# Reshaping a nanobody against an XRE family transcriptional regulator

The target was an XRE family transcriptional regulator from the Bacteroidota/Chlorobiota group: MSKSVVKSEIELFAINKAKKLREEANLSQSELAFKLGVSNGFIGQVESIKFPSKYNLDHIDKLALIFNCSPKEFLPELPINKNSEEFLL

The starting nanobody, numbered sequentially like the target, was: QVQLVESGGGLVQPGGSLRLSCAASGFTFSDYYMTWVRQAPGKGPEWIATILPDGDADYDDSTKGRFTISRDNAKNTLYLQMTSLKPEDTALYYCAKTDPYDIDGYRDEEKYRGPGTQVTVSS

Modelled complex:
Amino acid sequence: MSKSVVKSEIELFAINKAKKLREEANLSQSELAFKLGVSNGFIGQVESIKFPSKYNLDHIDKLALIFNCSPKEFLPELPINKNSEEFLL
Amino acid sequence: QVQLVESGGGLVQPGGSLRLSCAASGFTFSDYYMTWVRQAPGKGPEWIATILPDGDADYDDSTKGRFTISRDNAKNTLYLQMTSLKPEDTALYYCAKTDPYDIDGYRDEEKYRGPGTQVTVSS
Repeated sequence: MSKSVVKSEIELFAINKAKKLREEANLSQSELAFKLGVSNGFIGQVESIKFPSKYNLDHIDKLALIFNCSPKEFLPELPINKNSEEFLL
Repeated sequence: QVQLVESGGGLVQPGGSLRLSCAASGFTFSDYYMTWVRQAPGKGPEWIATILPDGDADYDDSTKGRFTISRDNAKNTLYLQMTSLKPEDTALYYCAKTDPYDIDGYRDEEKYRGPGTQVTVSS
């Protein structure tokens, strides 16, 4: 089954923040994968809209350690899910 | 049992082209993501590309535009077409079975990789 991506806005927020920090640190996707302890292609898959891969909370904690920042940096200050009908029902 | 066997490597001049193949058996090839990785001596493994069952793919920036991953699900074969080869592309190239349900990226694809095929780009 072909998939264009299904990554939520909150998932993309974390992904885009981690990507910015990776690029600022001049790390390749493979180098970050090594530091995070994940498979060689995982960072590329997470950063691609073509793949469903995304960071879990354990990844976020490790990313904060790698980039010497608060894990809160990977989450928006306020909730971003504006269509909550499914969530609230 | 899963088997992956790469072929098509060799010595090639800078600017040249090669097409690598990866023959797969022991699993339902058409259900899995497939990945090419390379590793040069004294360096860590470097991800090249991953391809989905339907042929959609994404690439590491350093080889994007020069390398193309493709698959033939009827033949259980994965390909890497390499063009405009540079001495920096010299490495062992291997394919890996990538489980689409391994969403956490833990090291399952290290278990299911081929032995690799050597590509050497030299004058």

All structures and binding changes described here were predicted by a computational model, not observed in experiments.

## CDR3 and the target surface from S39 to H59

Round 1 tried R107→P in the binder's CDR3 loop, where the arginine had no steady contact with the target. The variant scored below the starting design, which remained the incumbent, the best design so far. The model could not place it on the target with confidence. Proline restricts the backbone and lacks an amide hydrogen, so it may have distorted the loop.

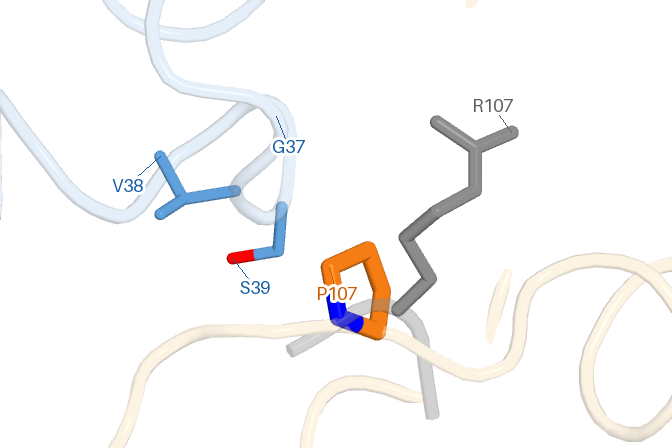
R107→P is shown with the old side chain in gray, the new one in orange, and target residues G37, V38 and S39 in blue. The close-ups each come from a single predicted structure, whose polar contacts are dashed; a bond that most other predictions lack is treated as absent in the text.

Round 2 made the change D104→V, at a residue whose backbone formed a hydrogen bond to target H59. It was predicted to destabilize the complex and was dropped. No reliable binding arrangement emerged, leaving the cause uncertain. Valine branches close to the main chain and may have suited the local backbone shape poorly.

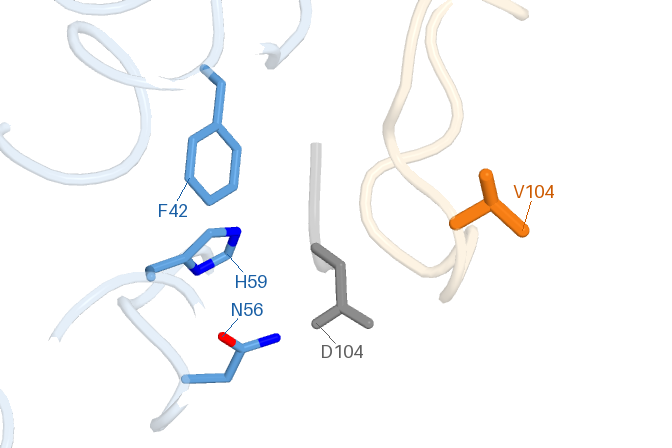
D104→V is laid onto the earlier design's pose, beside target F42, N56 and H59.

In round 3, T98→I replaced a CDR3 threonine that only grazed target Q45. The variant came out ahead in the prediction and became the incumbent. Isoleucine made equally little contact with Q45, but binder E109 gained a hydrogen bond to target N40. The benefit was therefore probably indirect, perhaps because the larger, nonpolar side chain helped position the loop.

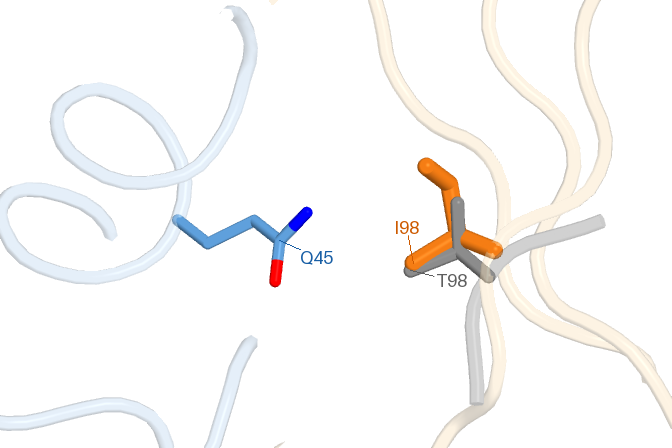
T98→I is shown with target Q45.

Round 4 tested D104→Y, again replacing the aspartate whose backbone bonded to target H59. This design scored far above the incumbent, and Y104 was carried forward with I98. The tyrosine kept the backbone bond and lay against target K54, Y55, N56 and H59. Its neighbor, binder I103, gained packing against target P52 and a backbone-to-backbone hydrogen bond with target K54. The broad aromatic ring probably covered a surface that aspartate and valine could not span, drawing the adjacent backbone into place.

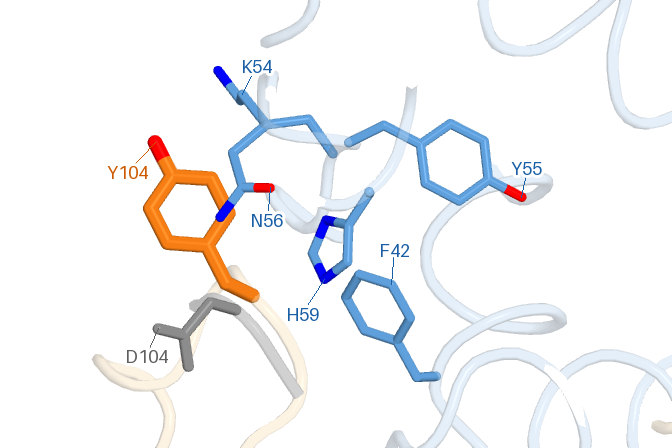
D104→Y is shown among target F42, K54, Y55, N56 and H59.

Round 5 introduced E109→L. The glutamate had rested against target S39 and formed hydrogen bonds with target N40, including to its backbone. The variant came out behind in the prediction and was set aside. Leucine touched target V38 instead, and the hydrogen bonds were gone. A hydrocarbon side chain cannot accept such bonds, and its new packing apparently did not make up for them.

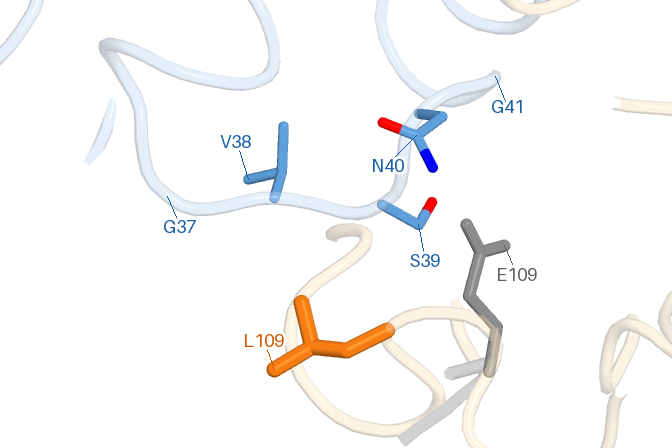
E109→L is shown beside target G37, V38, S39, N40 and G41.

In round 6, G105→L altered a glycine whose backbone was hydrogen-bonded to the backbone of target S39. The change was predicted to destabilize the complex greatly, so glycine stayed. The model found no convincing way to seat the variant. Glycine lets two main chains approach closely, and there was probably no room for a leucine side chain.

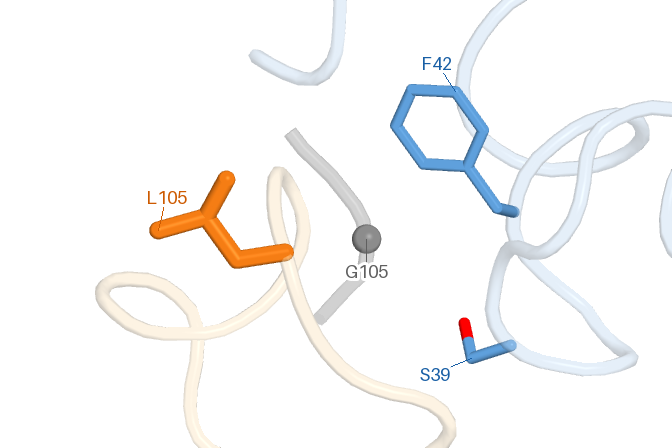
G105→L is laid onto the earlier design's pose, near target S39 and F42.

## CDR2 and target K50 and F51

Round 7 moved to CDR2 with D56→S. In the incumbent, this aspartate lay against target K50 and formed a salt bridge with it. The serine variant scored below the incumbent and was not kept. It had no consistent contact with the target, probably because a short, neutral side chain offered neither the reach nor the charge to hold the lysine.

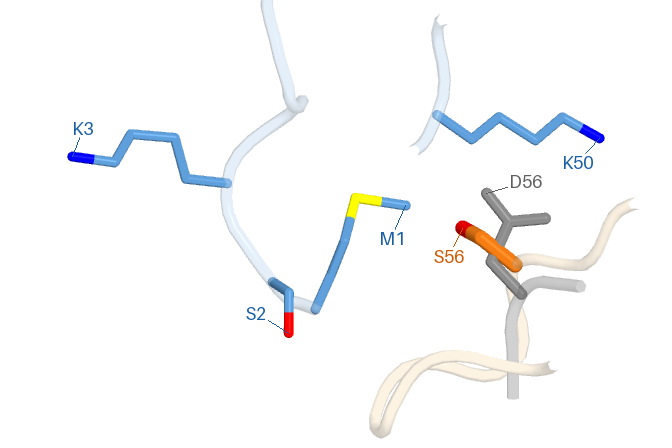
D56→S is shown with target M1, S2, K3 and K50.

Round 8 tried L52→T, at a leucine that packed against target F51. The variant came out behind in the prediction, and leucine was retained. Threonine still touched F51, and binder Y33 gained contact with target P52, but the salt bridge between binder D56 and target K50 disappeared. The smaller, more polar residue may have fitted the aromatic ring less well and shifted the loop enough to separate the charges.

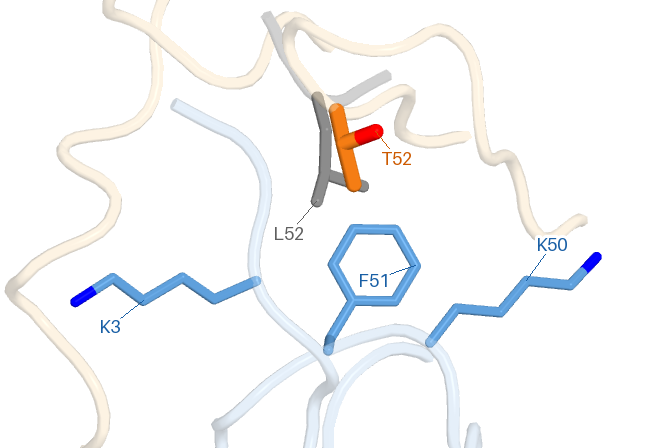
L52→T is shown near target K3, K50 and F51.

Round 9 made the change D56→Q, replacing the aspartate paired with target K50. It was predicted to destabilize the complex, and the incumbent stood. Glutamine merely brushed the lysine. Since both a short and a long neutral side chain had fallen behind, the negative charge was probably what mattered at this position.

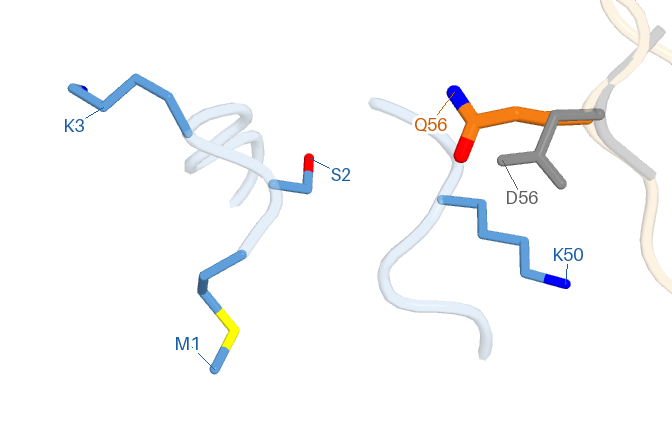
D56→Q is shown with target M1, S2, K3 and K50.

## CDR3 at target N40 and P52

Round 10 tested E109→K, reversing the charge of the residue that touched target S39 and hydrogen-bonded to target N40. The variant scored far below the incumbent and was discarded. Lysine made no lasting contact with the target. Like leucine, its side chain could not accept hydrogen bonds, and it also lacked leucine's substitute packing, which may explain the larger predicted loss.

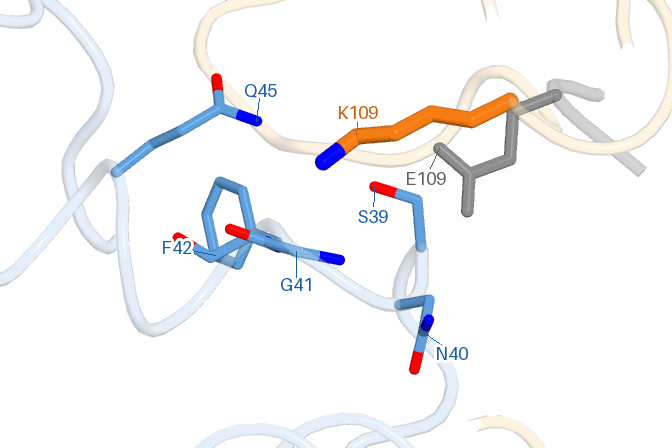
E109→K is shown beside target S39, N40, G41, F42 and Q45.

In round 11, I103→M replaced the isoleucine that sat against target P52 and shared a backbone hydrogen bond with target K54. The variant came out far behind in the prediction, so isoleucine stayed. Methionine still reached P52, but the backbone bond was lost. Although both side chains are hydrophobic, the branched, less flexible isoleucine may have been better at holding the main chain in position.

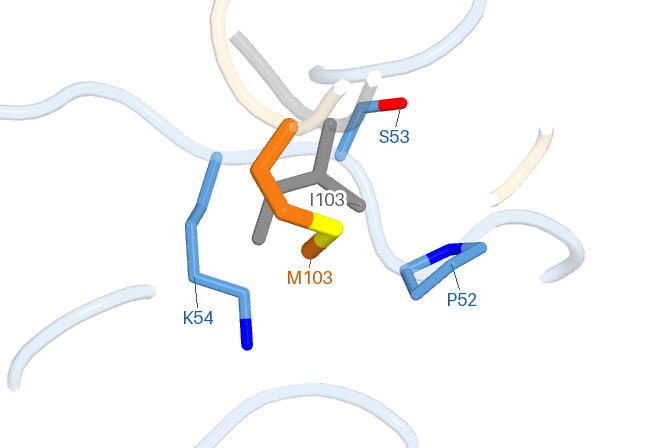
I103→M is shown with target P52, S53 and K54.

## CDR2 beside target S48

Round 12 introduced D58→E. The incumbent's aspartate touched target S48 and formed a hydrogen bond with it. The change was predicted to stabilize the complex, and E58 joined I98 and Y104 in the new incumbent. Glutamate preserved the S48 interactions while adding packing against target F51 and a salt bridge with target K50. Its extra methylene group probably brought the same negative charge within reach of the lysine.

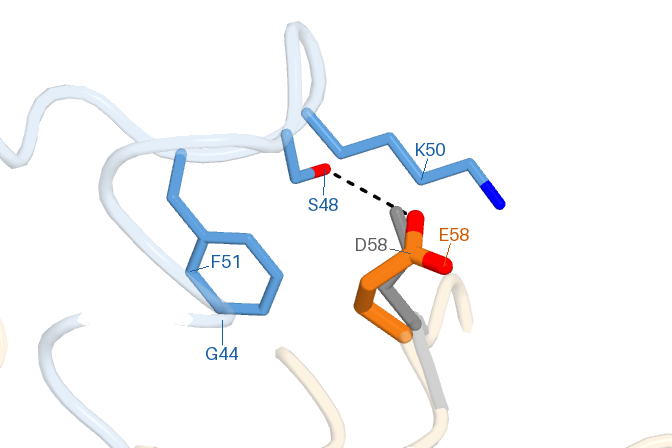
D58→E is shown among target G44, S48, K50 and F51.

Round 13 tried E58→R, replacing the glutamate that now engaged target S48, K50 and F51. The variant scored far below the incumbent, which kept its glutamate. The model could not settle on a trustworthy complex, so there were no new contacts to interpret. A bulky positive side chain would plausibly repel K50 and crowd a site that had accommodated both acidic residues.

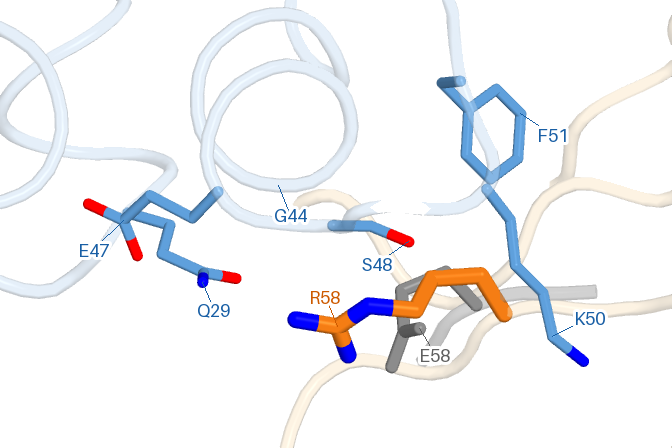
E58→R is shown with target Q29, G44, E47, S48, K50 and F51.

## CDR3 around target H59 and V38

Round 14 made the change Y104→A, at the tyrosine that lay across target K54, Y55, N56 and H59. The variant came out behind in the prediction and was dropped. Alanine kept only the backbone hydrogen bond to H59. Binder I103 lost its contacts with target P52 and K54, and binder Y106 lost its packing against target V38, although binder R107 gained contact with target G37 and V38. This largely mirrored round 4 and supported the inference that the ring organized the surrounding loop.

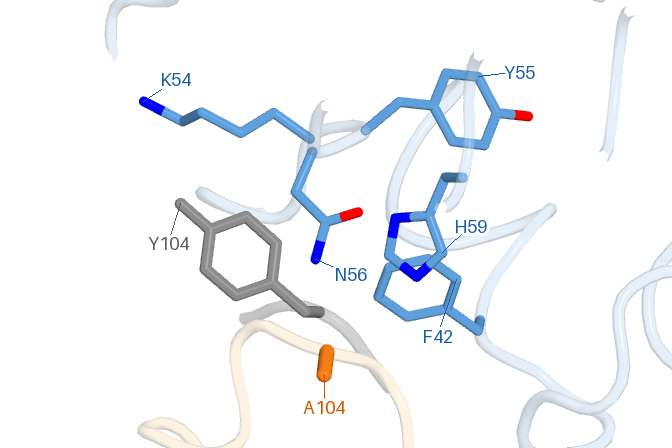
Y104→A is shown among target F42, K54, Y55, N56 and H59.

In round 15, Y106→S replaced a tyrosine that packed against target V38 and H59 and hydrogen-bonded to H59. The variant scored about level with the incumbent, which stayed in place. Serine had no persistent contact with the target, so the contacts did not explain why the prediction barely moved.

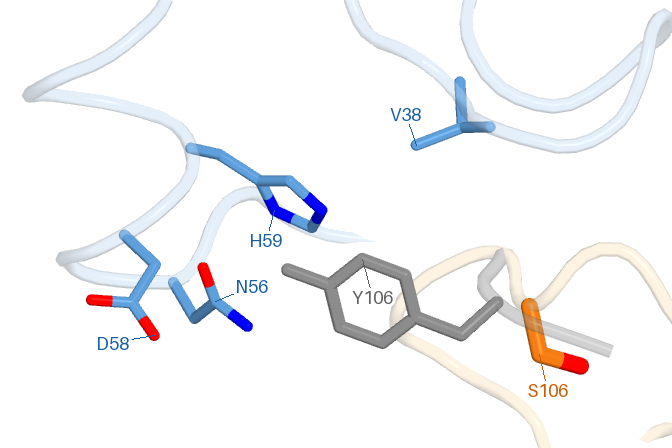
Y106→S is shown near target V38, N56, D58 and H59.

Round 16 tested R107→K, where the arginine only skimmed target S39. The change was predicted to leave the stability of the complex about the same and was not adopted. Lysine made similarly faint contact with S39. This fitted the idea that the side chain contributed little and that proline's effect in round 1 had come through the backbone.

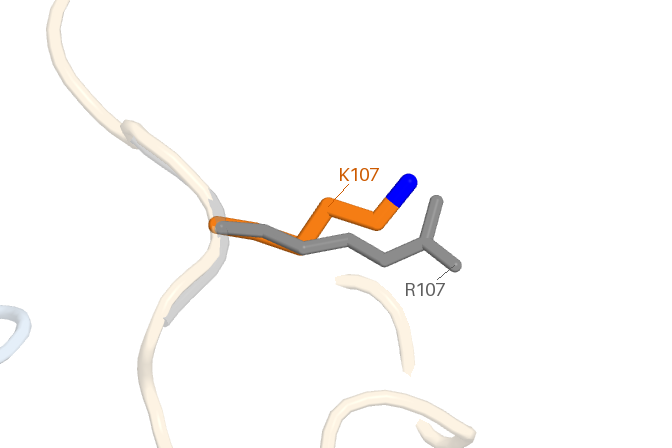
R107→K is shown with no target residue close enough to be drawn.

## The interface as a whole

The best design combined T98→I, D104→Y and D58→E. It scored far above the starting nanobody, and its interface was predicted with confidence.

Its sequence was: QVQLVESGGGLVQPGGSLRLSCAASGFTFSDYYMTWVRQAPGKGPEWIATILPDGDAEYDDSTKGRFTISRDNAKNTLYLQMTSLKPEDTALYYCAKIDPYDIYGYRDEEKYRGPGTQVTVSS

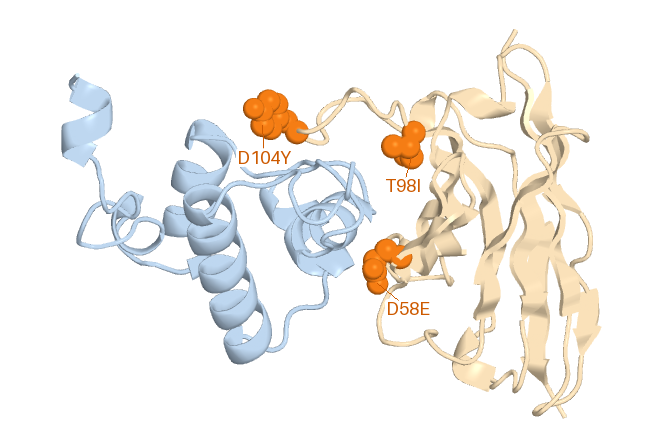
The final complex is shown with the target in pale blue, the binder in pale orange, and the side chains that differ from the start as orange spheres.

Part of the modelled interface was never varied. Binder Y33 and T50 lay against target F51, and binder D54 paired with target K3. The binder's framework residues V37, P45 and W47 gathered around target N40, with W47 also reaching target S30, G41 and G44.

In CDR2, the predictions favored acidic residues facing target K50: aspartate at binder position 56 and the longer glutamate at 58. They also preferred leucine to threonine at 52, against target F51.

In CDR3, they favored tyrosine at 104 to cover target K54, Y55, N56 and H59, flanked by isoleucine at 103 and glycine at 105 for backbone pairing with the target. They also favored glutamate at 109 to hydrogen-bond with target N40, apparently helped by isoleucine at 98. Serine at 106 and lysine at 107 were tolerated.

The predictions argued most strongly against positive charge at binder positions 58 or 109, bulk at 105 and methionine at 103. They also disfavored neutral residues at 56, small aliphatic residues at 104, leucine at 109 and proline at 107.